# A minibinder for a Lactobacillus plantarum transcription regulator

The target is a transcription regulator from Lactobacillus plantarum JDM1.

Target sequence: MTKVKWYAGGQERAQVAVGLLVELVKNLIAPNERPLQELLAKYYQELVAQKSGSNLYVFDRMELAVSQCMRTNGIVLNEENRQRMTDLLALSHVYYGR

Starting binder: PPPPEPSPELLEAFARLLLFGAAYRRGEVPAPTEAQRAEFRRILAEARRHGLPMPDGFQDFMREVLERAR

This is the structural model for those sequences.
């Protein structure tokens, strides 16, 4: 269980997610990682577009899409990107009962 | 009062900056032309006016793309 914190809801989560997404897009440099990079940039766009709305739906969809993308393209992340991805996907499990 | 809501066009353009930078870093696109740089700077200025998130990593990345130093 990776319940990290609770407060103002989606804005804090989105800010953390945006930072992780930027670092992942910057550092996914292998050719077979390109589909993942483009997928993450799409979620970046969605999160940047949201100011204060619910974004749990985005994180749930992202988790499923990322898993499928990595499987389909044979992507094995290096340690730094694996940790970033783990932190990013854990945000979908920061559930506040709301 | 809260800042005006950004247009869908601005949001798409803002996301494209990140993707362009990634393609440039991979060597898949050439360095941006002067016209492209001017457009990118305009998009960034507009995004800043709307308070779109620009974490330090994003800002450093855009500086890398917009400046000719590598």
């Amino acid at each position: 269980m990776t319940k990290v914190k609770w407060y103002a809801g989606g804005q804090e989560r989105a800010q953390v997610a945006v930072g992780l997404l930027v670092e992942l897009v910057k550092n996914l440099i292998a050719p077979n990682e390109r589909p993942l990079q483009e997928l993450l940039a799409k979620y970046y766009q969605e999160l940047v577009a949201q100011k204060s709305g619910s974004n749990l739906y985005v994180f749930d969809r992202m988790e499923l899409a990322v898993s499928q993308c990595m499987r389909t393209n044979g992507i094995v992340l290096n340690e730094e990107n694996r940790q970033r991805m783990t932190d990013l996907l854990a945000l979908s499990h920061v559930y506040y009962g709301r | 009062p809260p800042p005006p809501e950004p247009s869908p066009e601005l949001l798409e353009a803002f996301a494209r900056l990140l993707l362009f930078g990634a393609a440039y870093r991979r060597g898949e696109v050439p360095a941006p032309t002067e016209a492209q740089r001017a457009e990118f700077r305009r998009i960034l200025a507009e995004a800043r006016r709307h308070g779109l998130p620009m974490p330090d990593g994003f800002q450093d990345f855009m500086r890398e793309v917009l400046e000719r130093a590598r």

All structures and effects on binding described here are computed, and none has been tested experimentally.

## The central loop and the first helix

Trial 1 makes P55N in the binder's central loop, where the proline rests on target V18 and G19. Calculations indicate that the substitution disfavors complex formation, so the starting design stays. The variant has no reliable modeled pose, perhaps because a projecting polar side chain fits this small nonpolar patch poorly.

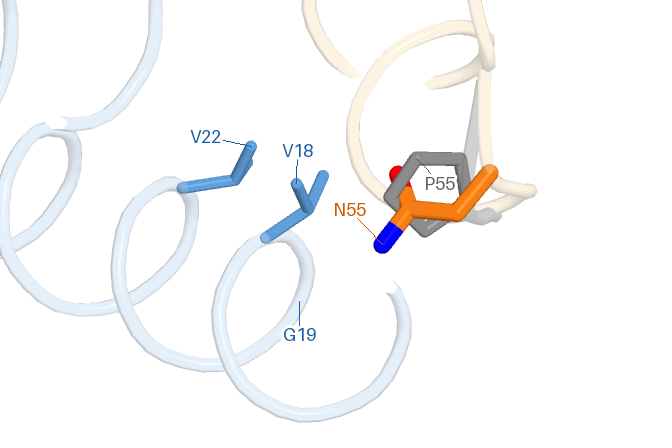
P55N beside target V18, G19 and V22, with the old side chain gray, the new one orange and target residues blue. Dashes in these pictures mark polar contacts in a single prediction; only those that persist from model to model count as bonds in the text.

Trial 2 makes L11Y+F14Q+E28D+R70Q. In the first helix, L11 touches target V48 and A49, and F14 touches target Y44 and V48. Loop residue E28 forms a salt bridge with target R34, while R70 has no steady partner. For predicted binding the set is beneficial, and all four substitutions carry forward. Y11 and D28 keep the old contacts, and Q14 both packs against and hydrogen bonds to target Y44. Binder E12 and L19 gain target Q45 and Q37 respectively, while P53 loses target V18. The new hydrogen bond may help, but this trial does not isolate it.

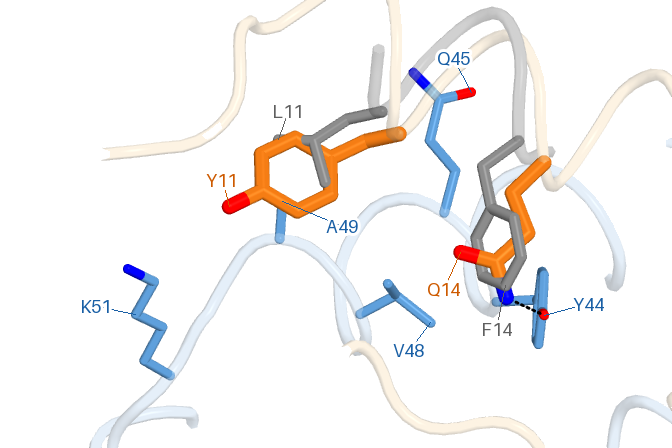
L11Y and F14Q near target Y44, V48 and A49.

Trial 3 makes Y11V+L19A+R25A. Y11 lies on target V48 and A49, L19 covers target Q37, E38 and A41, and R25 hydrogen bonds to the backbone of target K26. The variant is predicted to fall far short of the best design so far and cannot be placed reliably. Shortening three side chains probably strips too much from the helix's binding face.

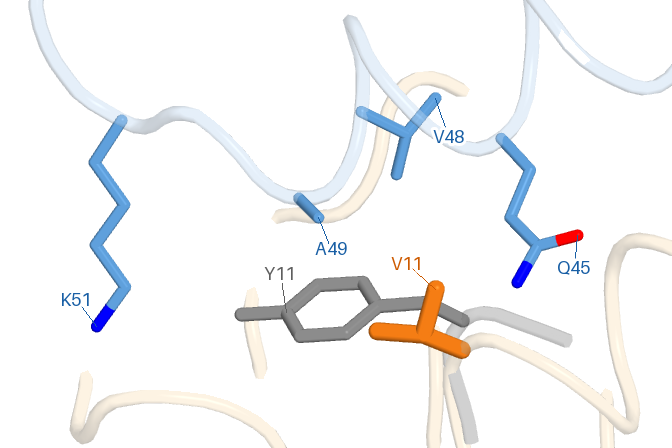
Y11V laid onto the earlier design's pose, near target V48 and A49.

Trial 4 makes A22M+L52Q+G57K+F58E. A22 grazes target V25 and Q37, L52 touches target V48, the G57 backbone bonds to target K26, and F58 in the third helix sits on target V22 and Y44. Computed binding is much weaker, and no dependable pose emerges. Putting a charge on the nonpolar surface under F58 is one plausible cause.

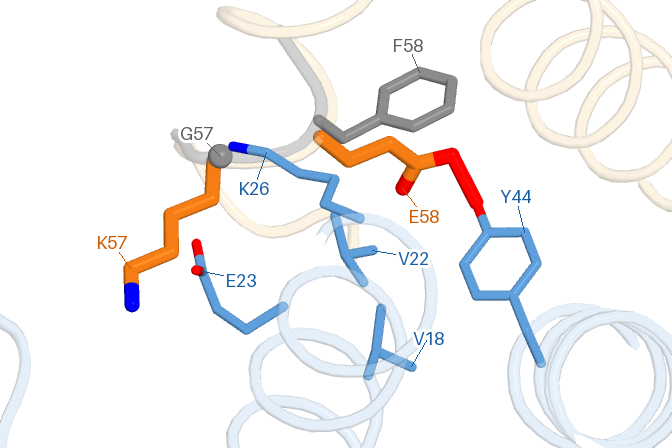
F58E and G57K near target V22, K26 and Y44.

Trial 5 makes P53M, replacing a loop proline that touches target V48. Relative to the best design so far, the predicted interaction is stronger, and M53 is kept. It retains target V48 and also reaches target A14, Q15 and V18, although the G57 backbone loses its bond to target K26. The long, flexible side chain probably covers surface that proline cannot reach.

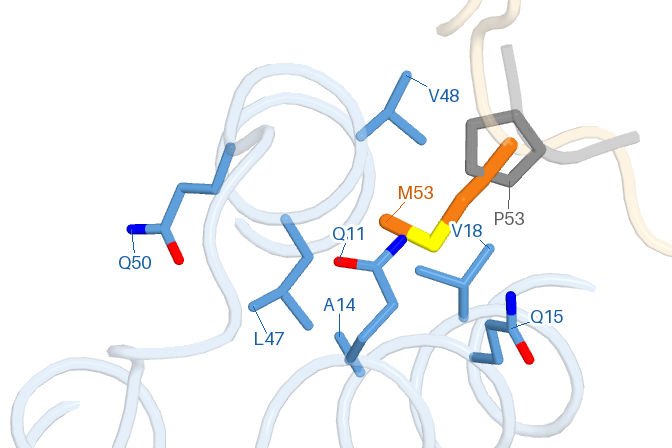
P53M near target A14, Q15, V18 and V48.

## Around target V22, Y44 and V48

Trial 6 makes P6L+M53Q+F58L+F61L. P6 grazes target K51, M53 spans target A14, Q15, V18 and V48, F58 meets target V22 and Y44, and F61 lies on target K26. Predicted binding strength shrinks, and the set is dropped. L61 keeps its partner, but L6 has none, Q53 only brushes target Q15, and L58 scarcely reaches target V22 and Y44. Thinner hydrophobic packing likely outweighs the restored bond from G57 to target K26.

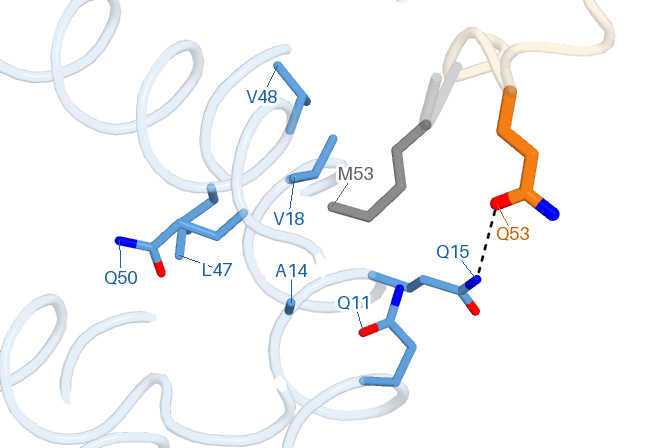
M53Q near target A14, Q15, V18 and V48.

Trial 7 makes L18M+L19Q+D28S+L52F. L18 sits among target V22, V25 and Y44, L19 covers target Q37, E38 and A41, D28 pairs with target R34, and L52 touches target V48. Calculations indicate that the set strongly disfavors the complex. M18 and F52 keep their partners, but Q19 only grazes target A41 and S28 loses the salt bridge, making those two the likelier causes.

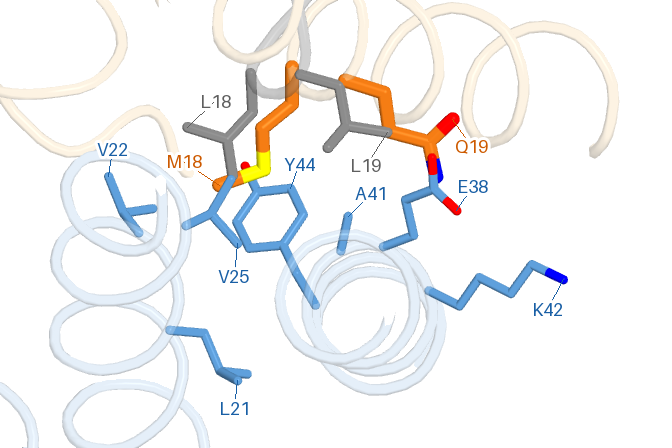
L18M and L19Q near target V22, V25, A41 and Y44.

Trial 8 makes A23F+L52V+P55G. A23 has no steady contact, L52 touches target V48, and P55 rests on target V18 and G19. For predicted binding the combination is highly detrimental. With no trustworthy pose, contacts cannot show which substitution is responsible.

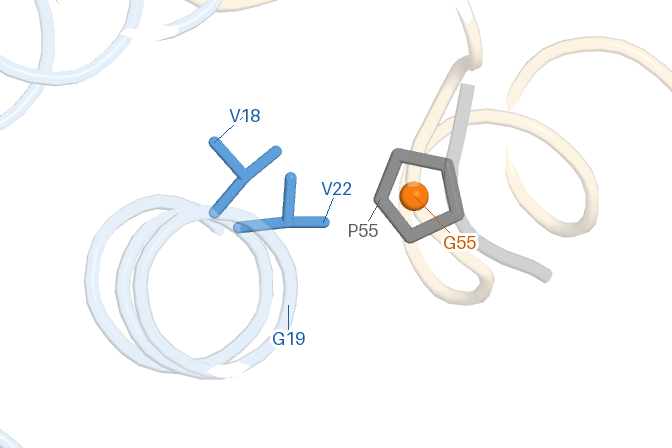
P55G laid onto the earlier design's pose, near target V18, G19 and V22.

## The end of the first helix and the loops

Trial 9 makes R26Q+L52A+P55V. R26 touches target I29, hydrogen bonds to target Q37 and lies near the like charge of target R34. L52 meets target V48, and P55 meets target V18 and G19. In the model, this binder greatly underperforms the best design so far. Q26 keeps target I29 and bonds to the backbone of target L28, but A52 and V55 make no steady contact. The loop's loosened hold is the likely cost.

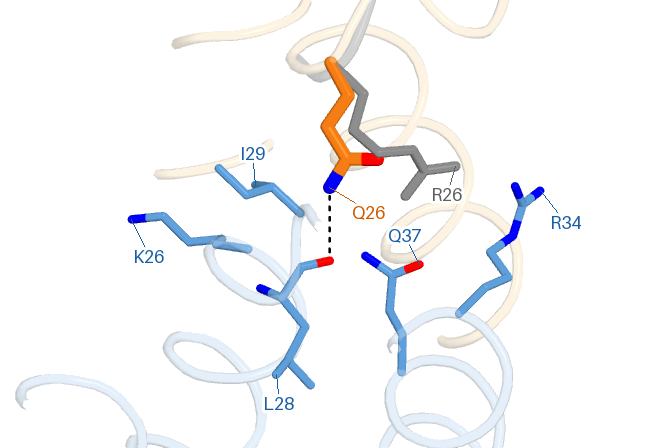
R26Q near target L28, I29, R34 and Q37.

Trial 10 makes E12R+A22L+R26E+D28N. E12 touches target Q45, A22 touches target V25, R26 engages target I29 and Q37, and D28 pairs with target R34. Computed binding is far weaker, with no reliable pose. Two charge reversals, a neutralized salt bridge partner and added bulk at binder position 22 could each contribute.

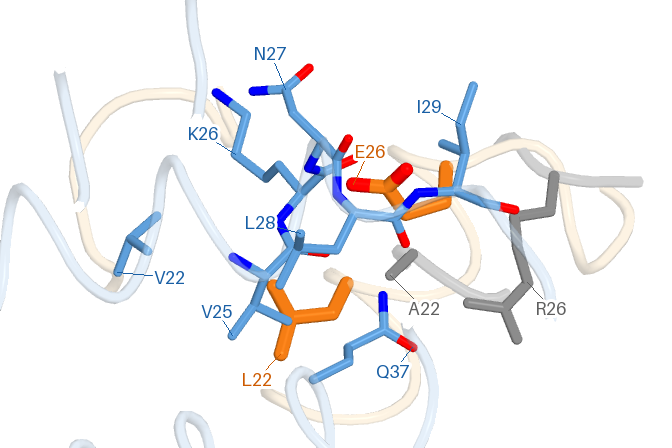
R26E and A22L laid onto the earlier design's pose, near target V25, I29 and Q37.

Trial 11 makes Y11F+L18Y+R25D+F58V. Y11 lies on target V48 and A49, L18 and F58 share target V22 and Y44, and R25 bonds to target N27 and the target K26 backbone. The predicted interaction is much weaker than for the best design so far, and the pose is uncertain. Enlarging one central hydrophobic residue while shrinking the other may spoil their fit, though losing R25 could matter too.

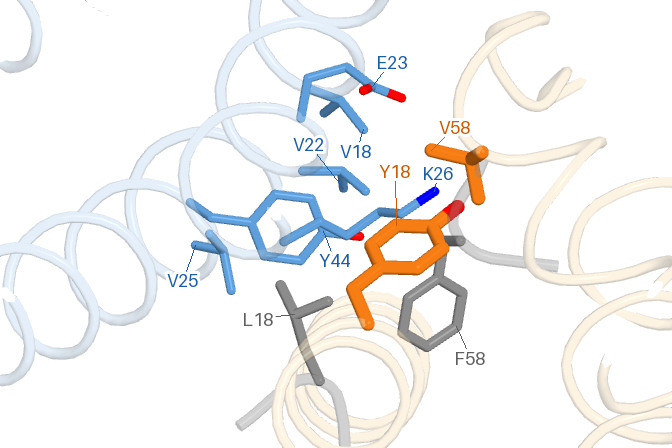
L18Y and F58V near target V22, V25 and Y44.

Trial 12 makes A47V+L52V+P55G. A47 in the second helix has no steady contact, L52 touches target V48, and P55 rests on target V18 and G19. Predicted binding strength grows, and all three substitutions carry forward. V47 stays off the target, V52 keeps target V48 while M53 loses it, and G55 only skims the proline's patch. The backbone of binder M54 gains a hydrogen bond to target Y44, possibly because glycine lets the loop resettle. Trial 8 has the same two loop substitutions, which suggests that A23F hurts there, A47V helps here, or both.

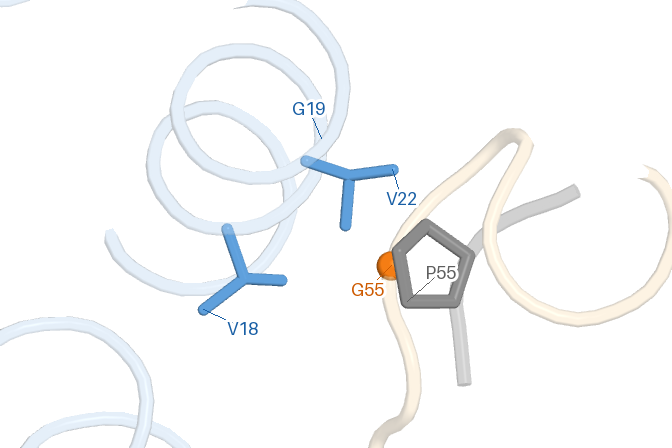
P55G near target V18, G19 and V22.

## Along the face of the first helix

Trial 13 makes A15Q+A22Y+G55I. A15 touches target Q45, A22 touches target V25, and G55 skims target V18 and G19. Calculations indicate that the set heavily disfavors complex formation, and they yield no dependable pose. All three side chains become larger, so crowding is a reasonable guess.

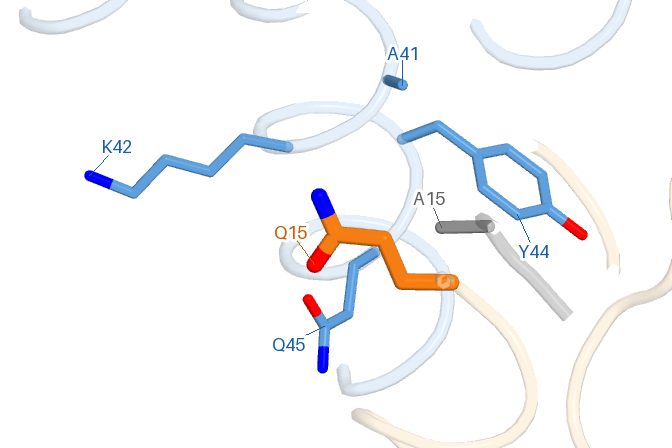
A15Q near target A41, Y44 and Q45.

Trial 14 makes Q14V, replacing the glutamine that lies against and hydrogen bonds to target Y44. The substitution is predicted to be detrimental to binding, so Q14 stays. V14 still touches target Y44 but cannot make the side-chain bond. Elsewhere, R25 loses target N27 and M53 loses target V18. This single substitution suggests that a polar partner serves the tyrosine better here than packing alone.

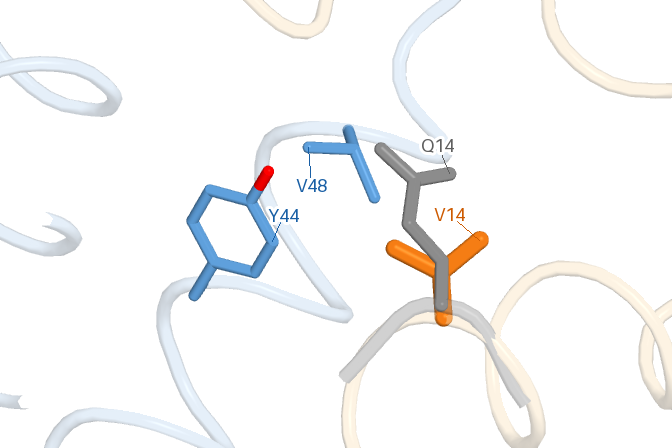
Q14V near target Y44 and V48.

Trial 15 makes L19N+R26M+F61Y. L19 covers target Q37, E38 and A41, R26 engages target I29, R34 and Q37, and F61 lies on target K26. The variant is predicted to trail the best design so far by a wide margin and has no reliable pose. As in trial 7, a polar residue replaces L19, a possible shared cause that neither trial isolates.

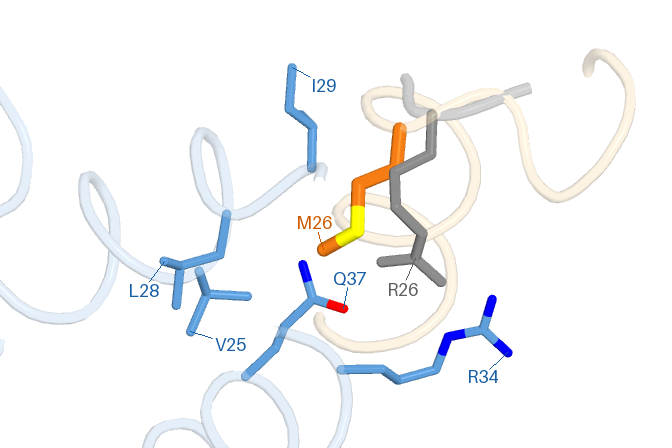
R26M laid onto the earlier design's pose, near target I29, R34 and Q37.

Trial 16 makes Y11I+Q14L+R25Y+M53L. Y11 touches target V48 and A49, Q14 bonds to target Y44, R25 bonds to target K26 and N27, and M53 spans target A14, Q15 and V18. Computed binding is much weaker. I11 adds target Q45, but L14 meets target Y44 without a hydrogen bond, Y25 has no steady contact, and L53 keeps only target Q15. Lost hydrogen bonds and shorter reach probably add up.

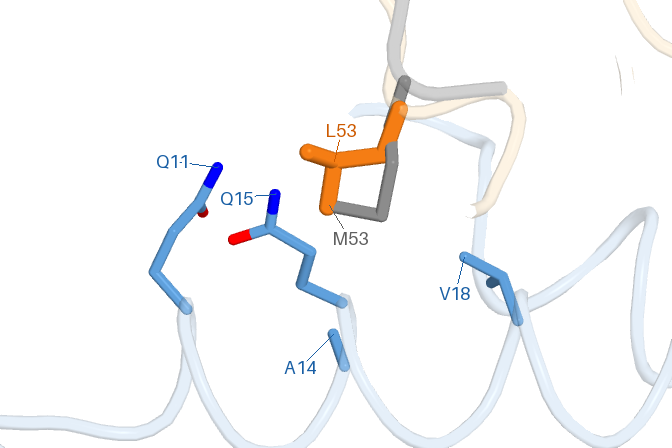
M53L near target A14, Q15 and V18.

## The charged rim

Trial 17 makes E5Q+E12S+R26S. E5 touches target K51, E12 touches target Q45, and R26 engages target I29, R34 and Q37. The predicted interaction is about as strong as for the best design so far, which is retained. Q5 loses its contact, S12 and S26 only graze target Q45 and I29 respectively, and R25 loses its bond to the target K26 backbone. These contacts may be worth little, or relief of repulsion from target R34 may offset their loss.

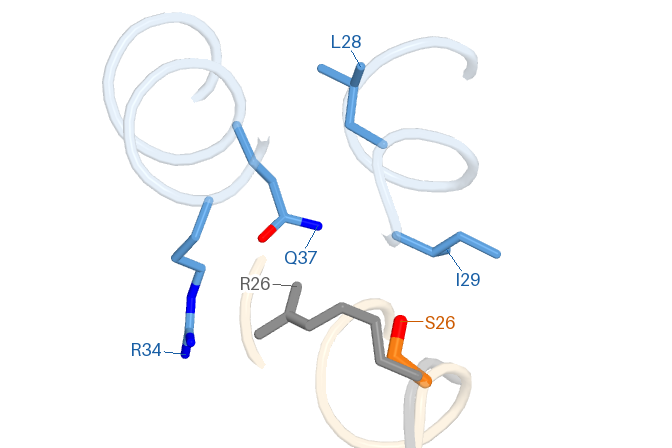
R26S near target I29, R34 and Q37.

Trial 18 makes D28Q+G57E+F61Y. D28 pairs with target R34, G57 skims target V22 and E23, and F61 lies on target K26. Predicted binding strength shrinks sharply. Y61 keeps its contact, but Q28 only brushes target R34, and E57 presses on target V22 and E23. Losing the salt bridge and placing two acidic residues together are both plausible causes.

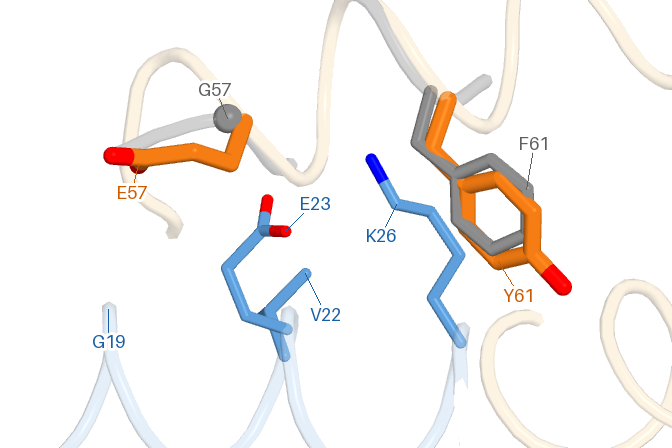
G57E and F61Y near target V22, E23 and K26.

## The whole interface

The overall best design comes from trial 12 and carries L11Y+F14Q+E28D+A47V+L52V+P53M+P55G+R70Q. It is predicted to bind far better than the starting design, with a confidently modeled interface.

Final binder: PPPPEPSPELYEAQARLLLFGAAYRRGDVPAPTEAQRAEFRRILAEVRRHGVMMGDGFQDFMREVLERAQ

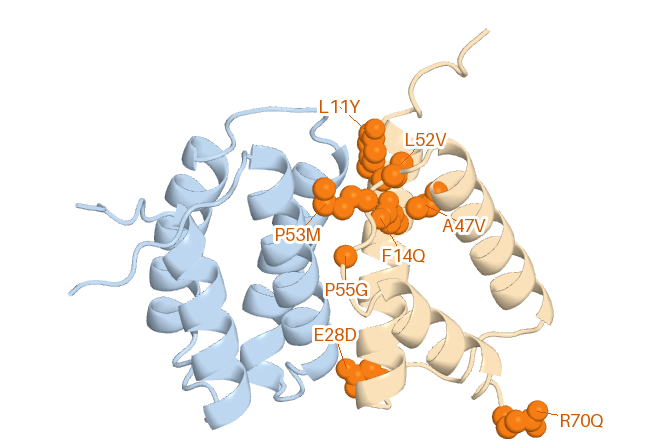
The final complex, with the target pale blue, the binder pale orange and side chains that differ from the start as orange spheres.

The predictions favor a hydrophobic center, with binder L18 and F58 on target V22 and Y44, flanked by binder L19 near target A41 and binder Y11 and V52 on target V48. Single substitutions give the clearest support to a long, flexible methionine at binder position 53 and a hydrogen-bonding glutamine at 14. The favored design also offers the M54 backbone to target Y44, an acidic residue at 28 to target R34, and R25 to target K26 and N27. Binder positions 5, 12 and 26 appear more forgiving, at least toward the neutral polar residues of trial 17.

The predictions argue against asparagine at binder position 55, where proline or glycine can serve. They also disfavor polar replacements for L19, smaller or charged replacements for F58, a neutral residue at 28, charge at 57, and bulk at 15, 22 or 23, although these cautions rest on combined substitutions and are less certain.